Client: The target is a DUF306 domain-containing protein from Trypanosomatidae, possibly just one domain of it.

Its sequence: MEMKSLIGKYRVLSVNGRPAPAGVTVEFKPGENSGTIQMHAKVANFMNGQLKLGNRKLSGTLVSTMMLGSDDLMNIENALSQGFMDGMAYTVHDGGKLTLKSNTHTIKLVPA

My starting nanobody: EVQLVESGGGVVQPGGSLRLSCAASGFTSRDFFQYWYRQAAGIERELIASIDEEGNPFYVDSVKGRFTISRDNSENTMYLQMNSLRAEDTGLYYCTAKEVIPIGPGLYKFFFYWGQGTLVTVSS

Backbone model:
Amino acid sequence: MEMKSLIGKYRVLSVNGRPAPAGVTVEFKPGENSGTIQMHAKVANFMNGQLKLGNRKLSGTLVSTMMLGSDDLMNIENALSQGFMDGMAYTVHDGGKLTLKSNTHTIKLVPA
Amino acid sequence: EVQLVESGGGVVQPGGSLRLSCAASGFTSRDFFQYWYRQAAGIERELIASIDEEGNPFYVDSVKGRFTISRDNSENTMYLQMNSLRAEDTGLYYCTAKEVIPIGPGLYKFFFYWGQGTLVTVSS
Repeated sequence: MEMKSLIGKYRVLSVNGRPAPAGVTVEFKPGENSGTIQMHAKVANFMNGQLKLGNRKLSGTLVSTMMLGSDDLMNIENALSQGFMDGMAYTVHDGGKLTLKSNTHTIKLVPA
Repeated sequence: EVQLVESGGGVVQPGGSLRLSCAASGFTSRDFFQYWYRQAAGIERELIASIDEEGNPFYVDSVKGRFTISRDNSENTMYLQMNSLRAEDTGLYYCTAKEVIPIGPGLYKFFFYWGQGTLVTVSS
């Protein structure tokens, strides 16, 4: 199952080739509705959203707190927010590694 | 509708200067952040500079000291002054913006906009 392979907690390794600071995580859980997945992220802010799963993409609007963090952390928050709003293609690799790709950003993740 | 229009790109010799402009209009929120990204051939887009709502700039190391971001709120225009240009600065430069929308106590959502880009070529 594609959804089952996404479920879990991840550490962000990089955004557009730029290494992420330590401690940046994204977690996917089953959503309450059919075809949805719940996302929780800890970056500088706590970010949450329900994402629609379809056609190998995850899409949805995130909601967030508004703390200022380092520019690297803000760049990651922007990549997540914009990427899911536009639609993120996902690829699950061996070892549970994950690549999320939007029109503007590529995010690489590993199991946490 | 939100529009971001870049201008000022062109061909320049190494060591030269260019000033990019980004005219912004159509935001429904008064609270937004602005960014410059660039994309060289074969490379993913990279953030190079940003300016927050208070006018505080940020620069990546590769451009720090050579590039200056600024904003003229009366003209709703962001600028990127690029000095001491190098061949590796060649690429398509995008103006971008993040619009901040409050949706509840301490909760926000964001909308993102991109211009079409302006080409900068640094060559002999």

What is the site like?

Consultant: It spans a strand and loop around target V63, S64 and M66, and a helical face carrying N78, S81, Q82 and M85. The binder's CDR3 loop reaches across both. All structures and binding effects discussed here are computed, not measured.

Client: I'll call the best design so far the template, and each round starts from it. In round one, does the K109→Y, F112→M variant hold the target more tightly?

Consultant: Seemingly not; its predicted grip loosens greatly. Binder K109 rests against target T61, and binder F112 against N78, S81, Q82 and M85. The variant cannot be placed reliably. Losing the broad aromatic ring may matter, but the two swaps can't be separated.

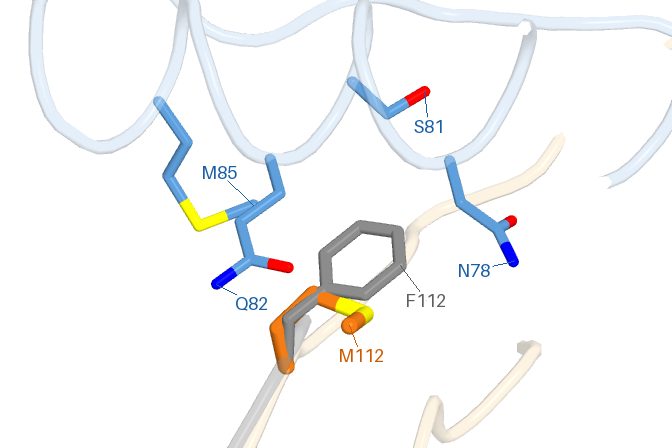
F112→M overlaid on the earlier pose, with the old side chain gray, the new one orange, and target N78, S81, Q82 and M85 blue. Dashes in these pictures mark polar contacts in a single prediction; a bond that most other predictions lack is treated as absent in the text.

Client: Would you expect K98→R to help the binder engage?

Consultant: No, it is predicted to hinder engagement. Binder K98, in CDR3, hydrogen-bonds to target N78 and lies against it. With arginine the pose is uncertain. The charge is the same, so its bulkier tip may be the difficulty.

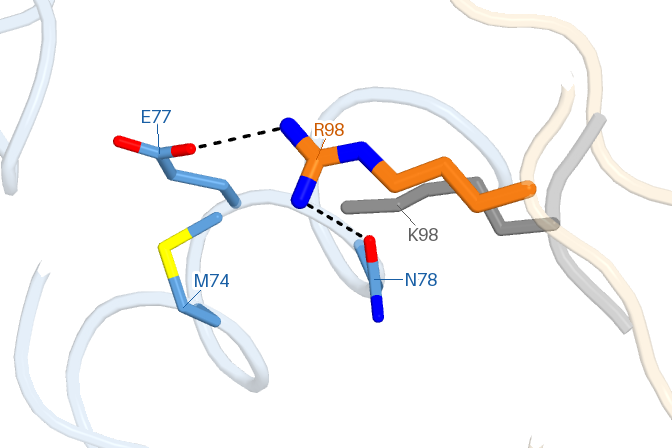
K98→R with target M74, E77 and N78.

Client: How's binding affected by Y35→R with Y108→R?

Consultant: Very negatively, in the prediction. Binder Y35, in CDR1, hydrogen-bonds to target N78, while binder Y108 pairs backbones with target S64 and covers M66. No dependable pose emerges. Arginine may be a poor substitute for either ring.

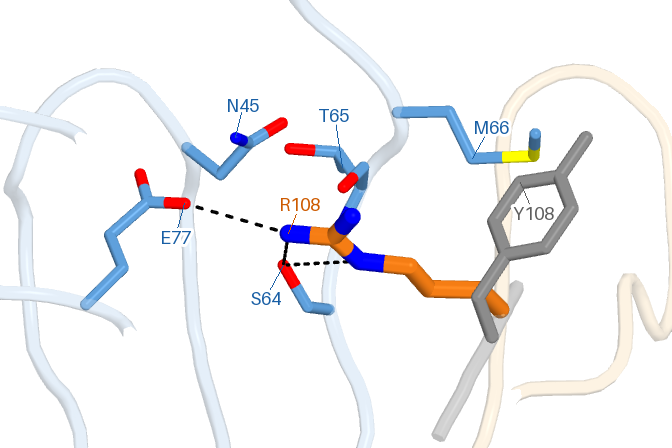
Y108→R with target N45, S64, T65, M66 and E77.

Client: Tell me plainly whether Y35→N with F58→D helps or harms.

Consultant: Harms, as modelled. The new contacts are unclear, but asparagine may be too short to reach target N78. Binder F58, in CDR2, lies against target D71, so aspartate there could bring two negative charges together.

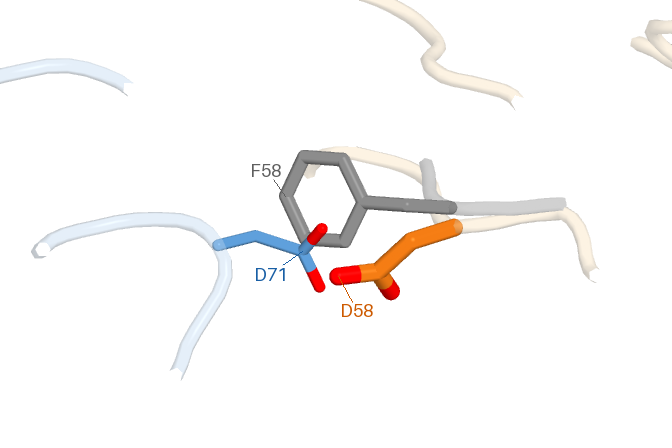
F58→D overlaid on the earlier pose, with target D71.

Client: So if I introduce G106→Q and F112→V, does binding go down?

Consultant: Yes, predicted binding drops sharply, leaving no trustworthy pose. Binder G106 only grazes target S64, T65 and M66, though its flexibility may help shape CDR3. Valine at binder 112 would probably cover less of the helix than phenylalanine. Either could contribute.

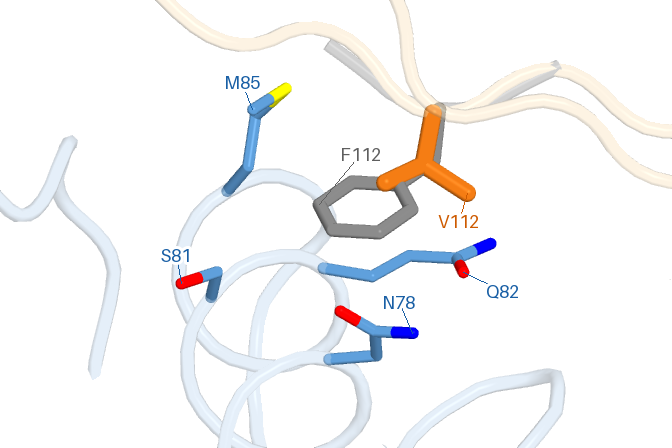
F112→V overlaid on the earlier pose, with target N78, S81, Q82 and M85.

Client: Does G106→S with Y108→H hurt binding?

Consultant: Yes, it is predicted to hurt badly, and the binder's placement is unresolved. Serine restricts the backbone more than glycine, and the smaller, more polar histidine may suit target M66 less than tyrosine does. Neither effect is isolated.

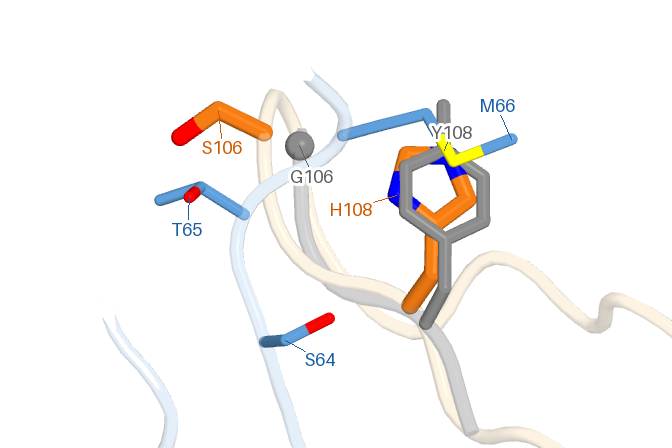
Y108→H and G106→S with target S64, T65 and M66.

Client: In round seven, does the F111→L variant hold on more tightly?

Consultant: Seemingly not; its modelled grip stays similar. Binder F111 presses on target M85, whereas leucine only brushes it, suggesting the ring is dispensable here. The starting design remains the template.

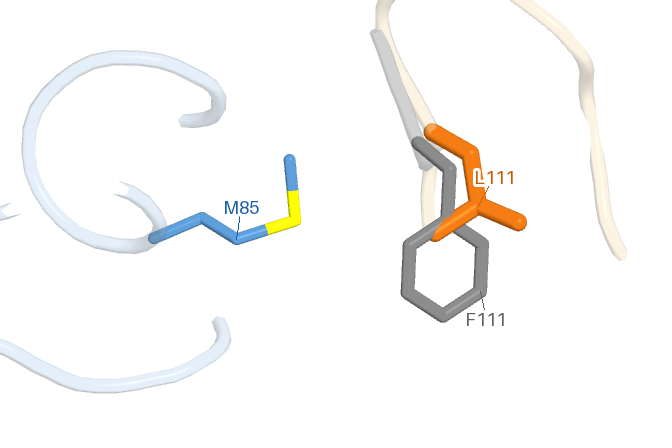
F111→L with target M85.

Client: Would you expect K109→L to help engagement?

Consultant: Yes, it is expected to help. The lysine lies against target T61, while leucine settles on target V63. Pairing two branched hydrophobic side chains plausibly shields them from water without burying a charge. This becomes the template.

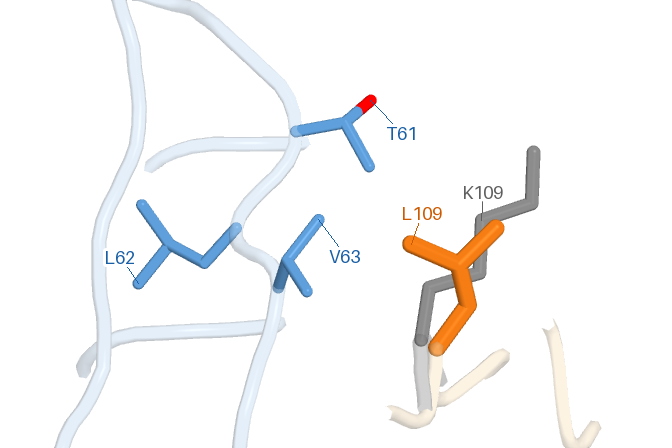
K109→L with target T61, L62 and V63.

Client: How's binding affected by Y35→P with Y108→M?

Consultant: Very negatively, by prediction, with no reliable pose. Proline cannot supply tyrosine's hydrogen bond to target N78 and may distort the binder's strand. Methionine removes the flat ring lying over target T65 and M66. Either might explain the loss.

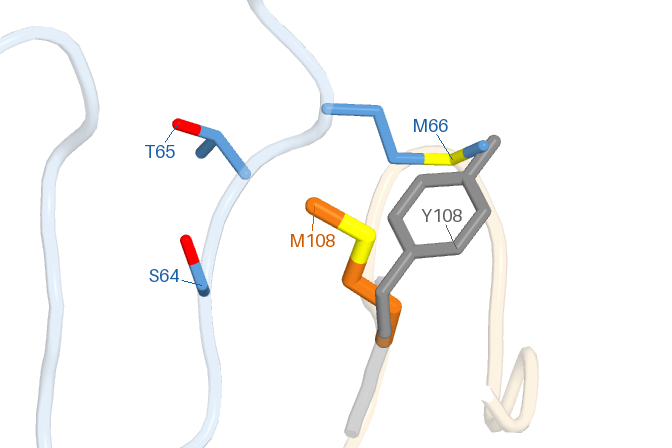
Y108→M with target S64, T65 and M66.

Client: For round ten, tell me plainly whether F111→L with F112→W helps or harms.

Consultant: Helps, as computed. Binder L111 touches target T61 as well as M85. Binder W112 keeps phenylalanine's contacts with target N78, S81 and Q82, reaches M85, and hydrogen-bonds to S81. A larger ring with an NH donor seems suited to this partly polar face.

The framework shifts too: binder Y37 gains a hydrogen bond to target Q82 and contact with T104, and binder R45 trades its bond to target N16 for backbone pairing with N103. Binder F33 leaves target M66, and binder E44 loses its bond to target T106. Both swaps enter the template.

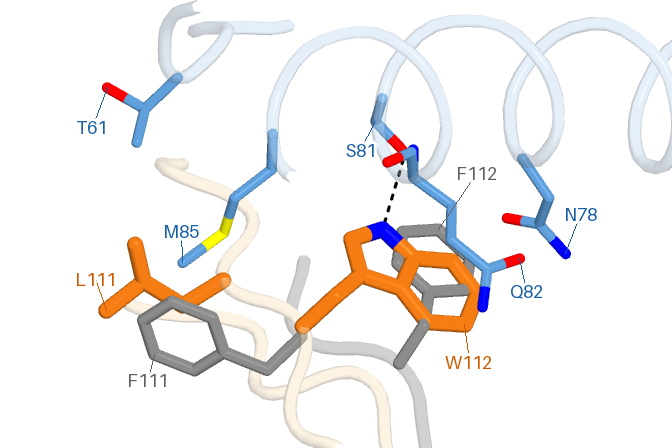
F112→W and F111→L with target T61, N78, S81, Q82 and M85.

Client: So if I introduce K98→R on this template, does binding go down?

Consultant: Yes, predicted binding drops. Arginine keeps the hydrogen bond to target N78, but binder Y35 loses its own, and binder F110 leaves target M47, although binder E44 gains contact with target K101. The larger side chain may unsettle its neighbours.

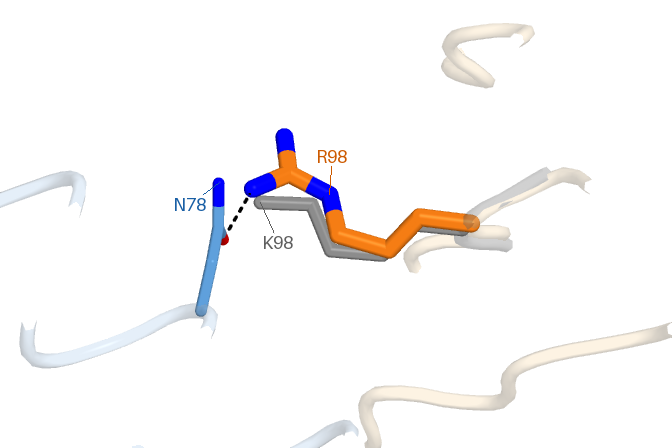
K98→R with target N78.

Client: Does L107→K hurt binding?

Consultant: Yes, severely, according to the prediction. Binder L107 sits against target V63, and the lysine variant finds no convincing pose. A charged side chain probably suits that hydrophobic spot poorly.

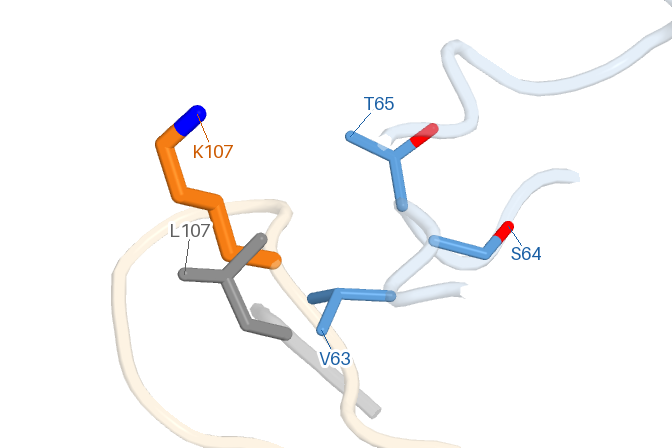
L107→K with target V63, S64 and T65.

Client: Does the K98→R, L111→F variant hold on more tightly?

Consultant: Seemingly not; its predicted grip loosens greatly. The template's residues meet target N78, T61 and M85, but their replacements can't be placed with confidence. The loss exceeds that from K98→R alone, hinting that phenylalanine fits poorly beside binder W112.

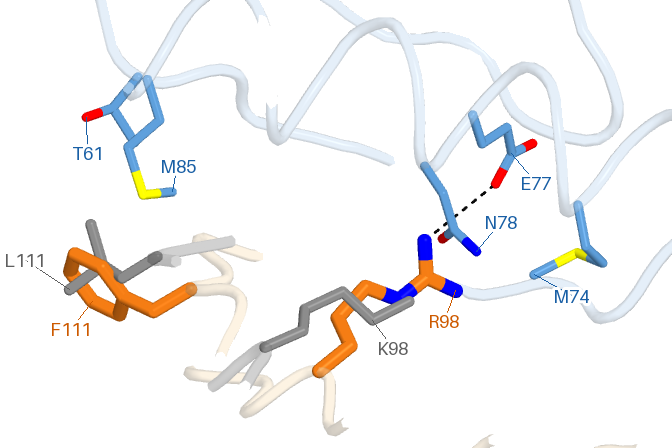
K98→R and L111→F with target T61, M74, E77, N78 and M85.

Client: Would you expect W112→F to help engagement?

Consultant: No, it is expected to hinder it greatly, and the pose becomes doubtful. Phenylalanine offers less surface and no side-chain donor for target S81. This lone reversal suggests that the template depends on tryptophan, at least with leucine at binder 111.

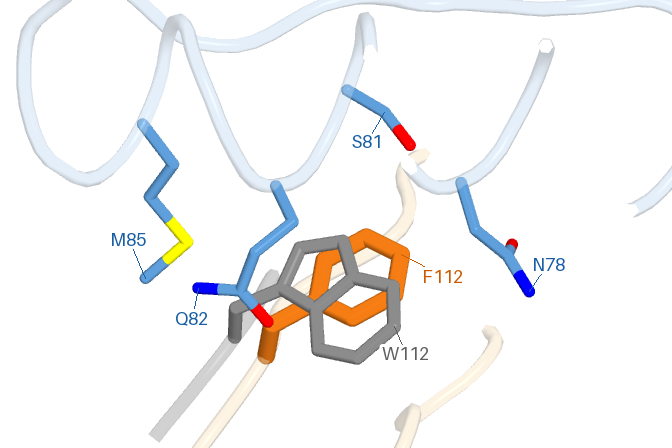
W112→F with target N78, S81, Q82 and M85.

Client: How's binding affected by L111→R?

Consultant: Negatively, as modelled. Arginine still meets target M85 but loses leucine's contact with T61. Binder V100 also leaves target M66, and binder F110 leaves target M47, so the long, charged side chain may disturb how CDR3 sits.

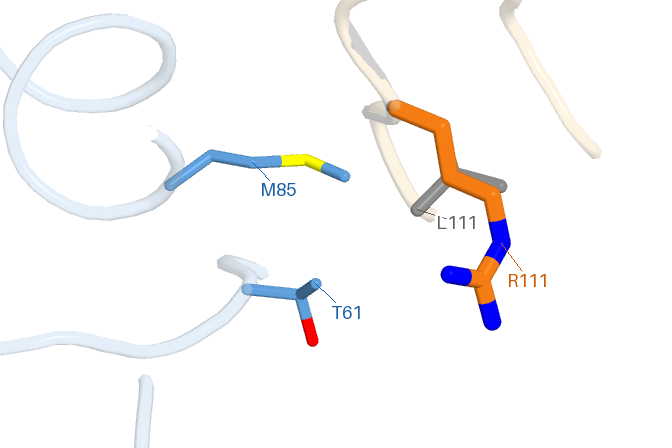
L111→R with target T61 and M85.

Client: In round sixteen, tell me plainly whether I103→V with F110→L helps or harms.

Consultant: Helps, the prediction says. Binder V103 only skims target V63, where isoleucine makes fuller contact. Binder L110 keeps the backbone pairing with target L62 and contacts with S64 and S81, but gives up M47 and M66. These thinner contacts don't explain the gain, and neither swap can take sole credit. Both join the template.

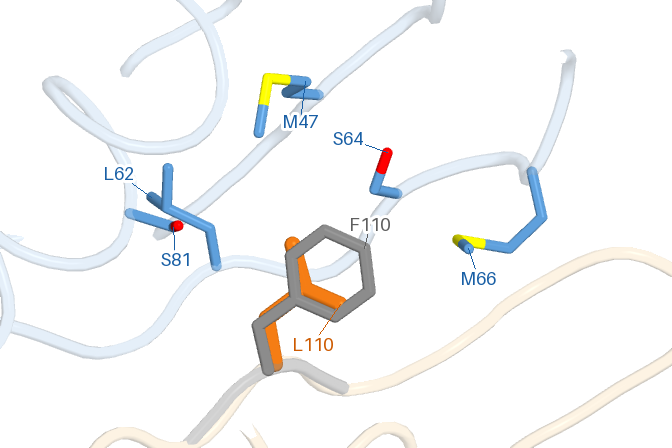
F110→L with target M47, L62, S64, M66 and S81.

Client: So if I introduce N56→R, does binding go down?

Consultant: No, predicted binding holds steady. Neither side chain at this CDR2 position keeps a consistent contact with the target, which probably explains the tolerance. The template stays as it is.

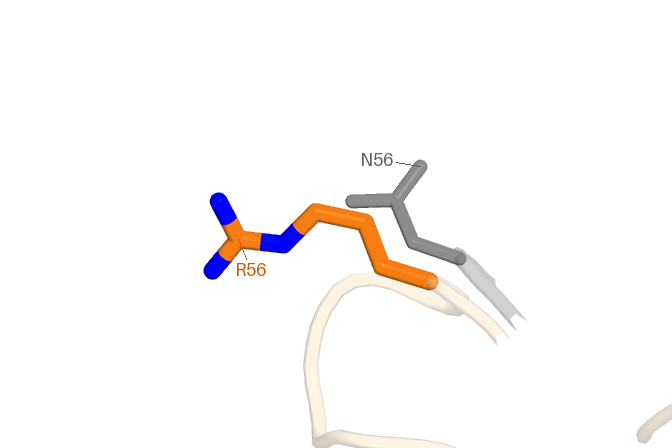
N56→R, with no target residue close enough to draw.

Client: Does N56→R with V100→A hurt binding?

Consultant: No, computed binding is essentially unchanged. Binder R56 just grazes target L68, and alanine touches target M66 as valine does. Binder F33 and R45 gain contacts with target M66 and T104 respectively, while binder W114 stops resting on target D86. These changes may cancel out. Neither swap is kept.

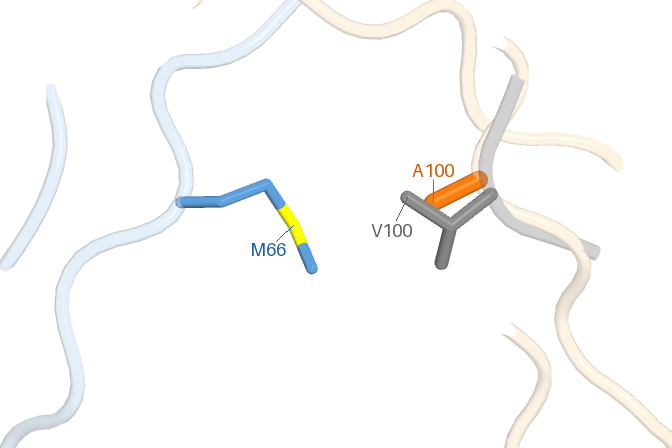
V100→A with target M66.

Client: Does the K98→R variant of this template hold on more tightly?

Consultant: Seemingly not; its predicted grip loosens. Both side chains hydrogen-bond to target N78, so the contacts don't account for the difference. Lysine stays.

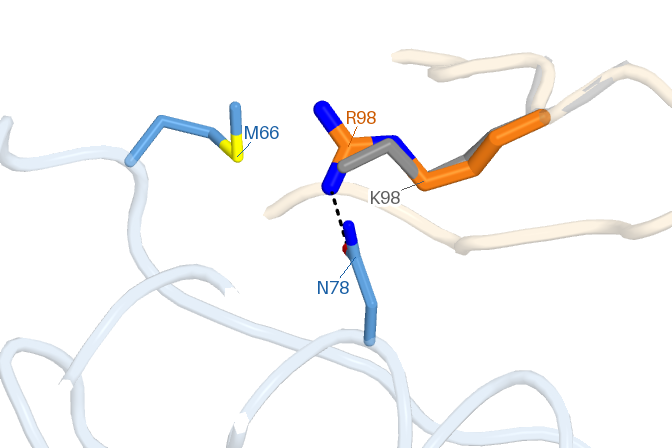
K98→R with target M66 and N78.

Client: Which design comes out best overall?

Consultant: The round sixteen template, carrying I103→V, K109→L, F110→L, F111→L and F112→W. It is predicted to bind far better than the start, with moderate confidence in the modelled interface.

Its sequence: EVQLVESGGGVVQPGGSLRLSCAASGFTSRDFFQYWYRQAAGIERELIASIDEEGNPFYVDSVKGRFTISRDNSENTMYLQMNSLRAEDTGLYYCTAKEVIPVGPGLYLLLWYWGQGTLVTVSS

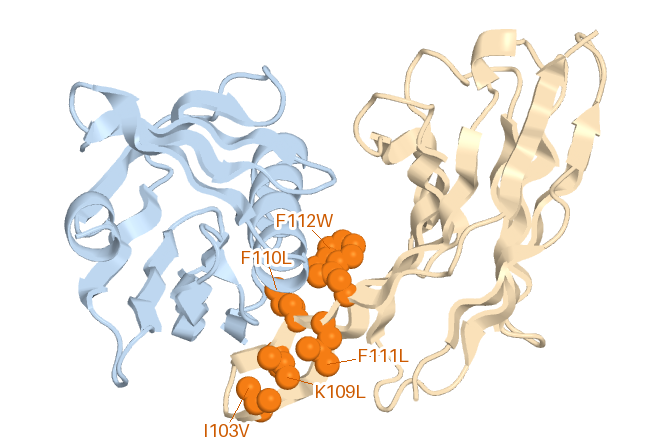
The final complex, with the target pale blue, the binder pale orange, and side chains that differ from the start as orange spheres.

Client: What does this target want from a binder?

Consultant: The predictions favor a largely hydrophobic CDR3 anchored by hydrogen bonds. Along the strand, binder Y108 and L110 pair backbones with target S64 and L62, binder L107 covers target V63, and binder V100 and Y108 meet target M66. Leucine is preferred over lysine at binder 109.

On the helical face, they favor tryptophan at binder 112 bonding to target S81, leucine at binder 111 bridging target M85 and T61, and lysine at binder 98 bonding to target N78. The framework adds support: binder Y37, R45 and W114 hydrogen-bond to target Q82, N103 and D86 respectively, and binder E44 forms a salt bridge with target K101.

In the binder, they argue against arginine at 98 or 111, lysine at 107, and shrinking W112. Replacing Y35, G106 or Y108 also looks risky, though that evidence comes only from paired swaps.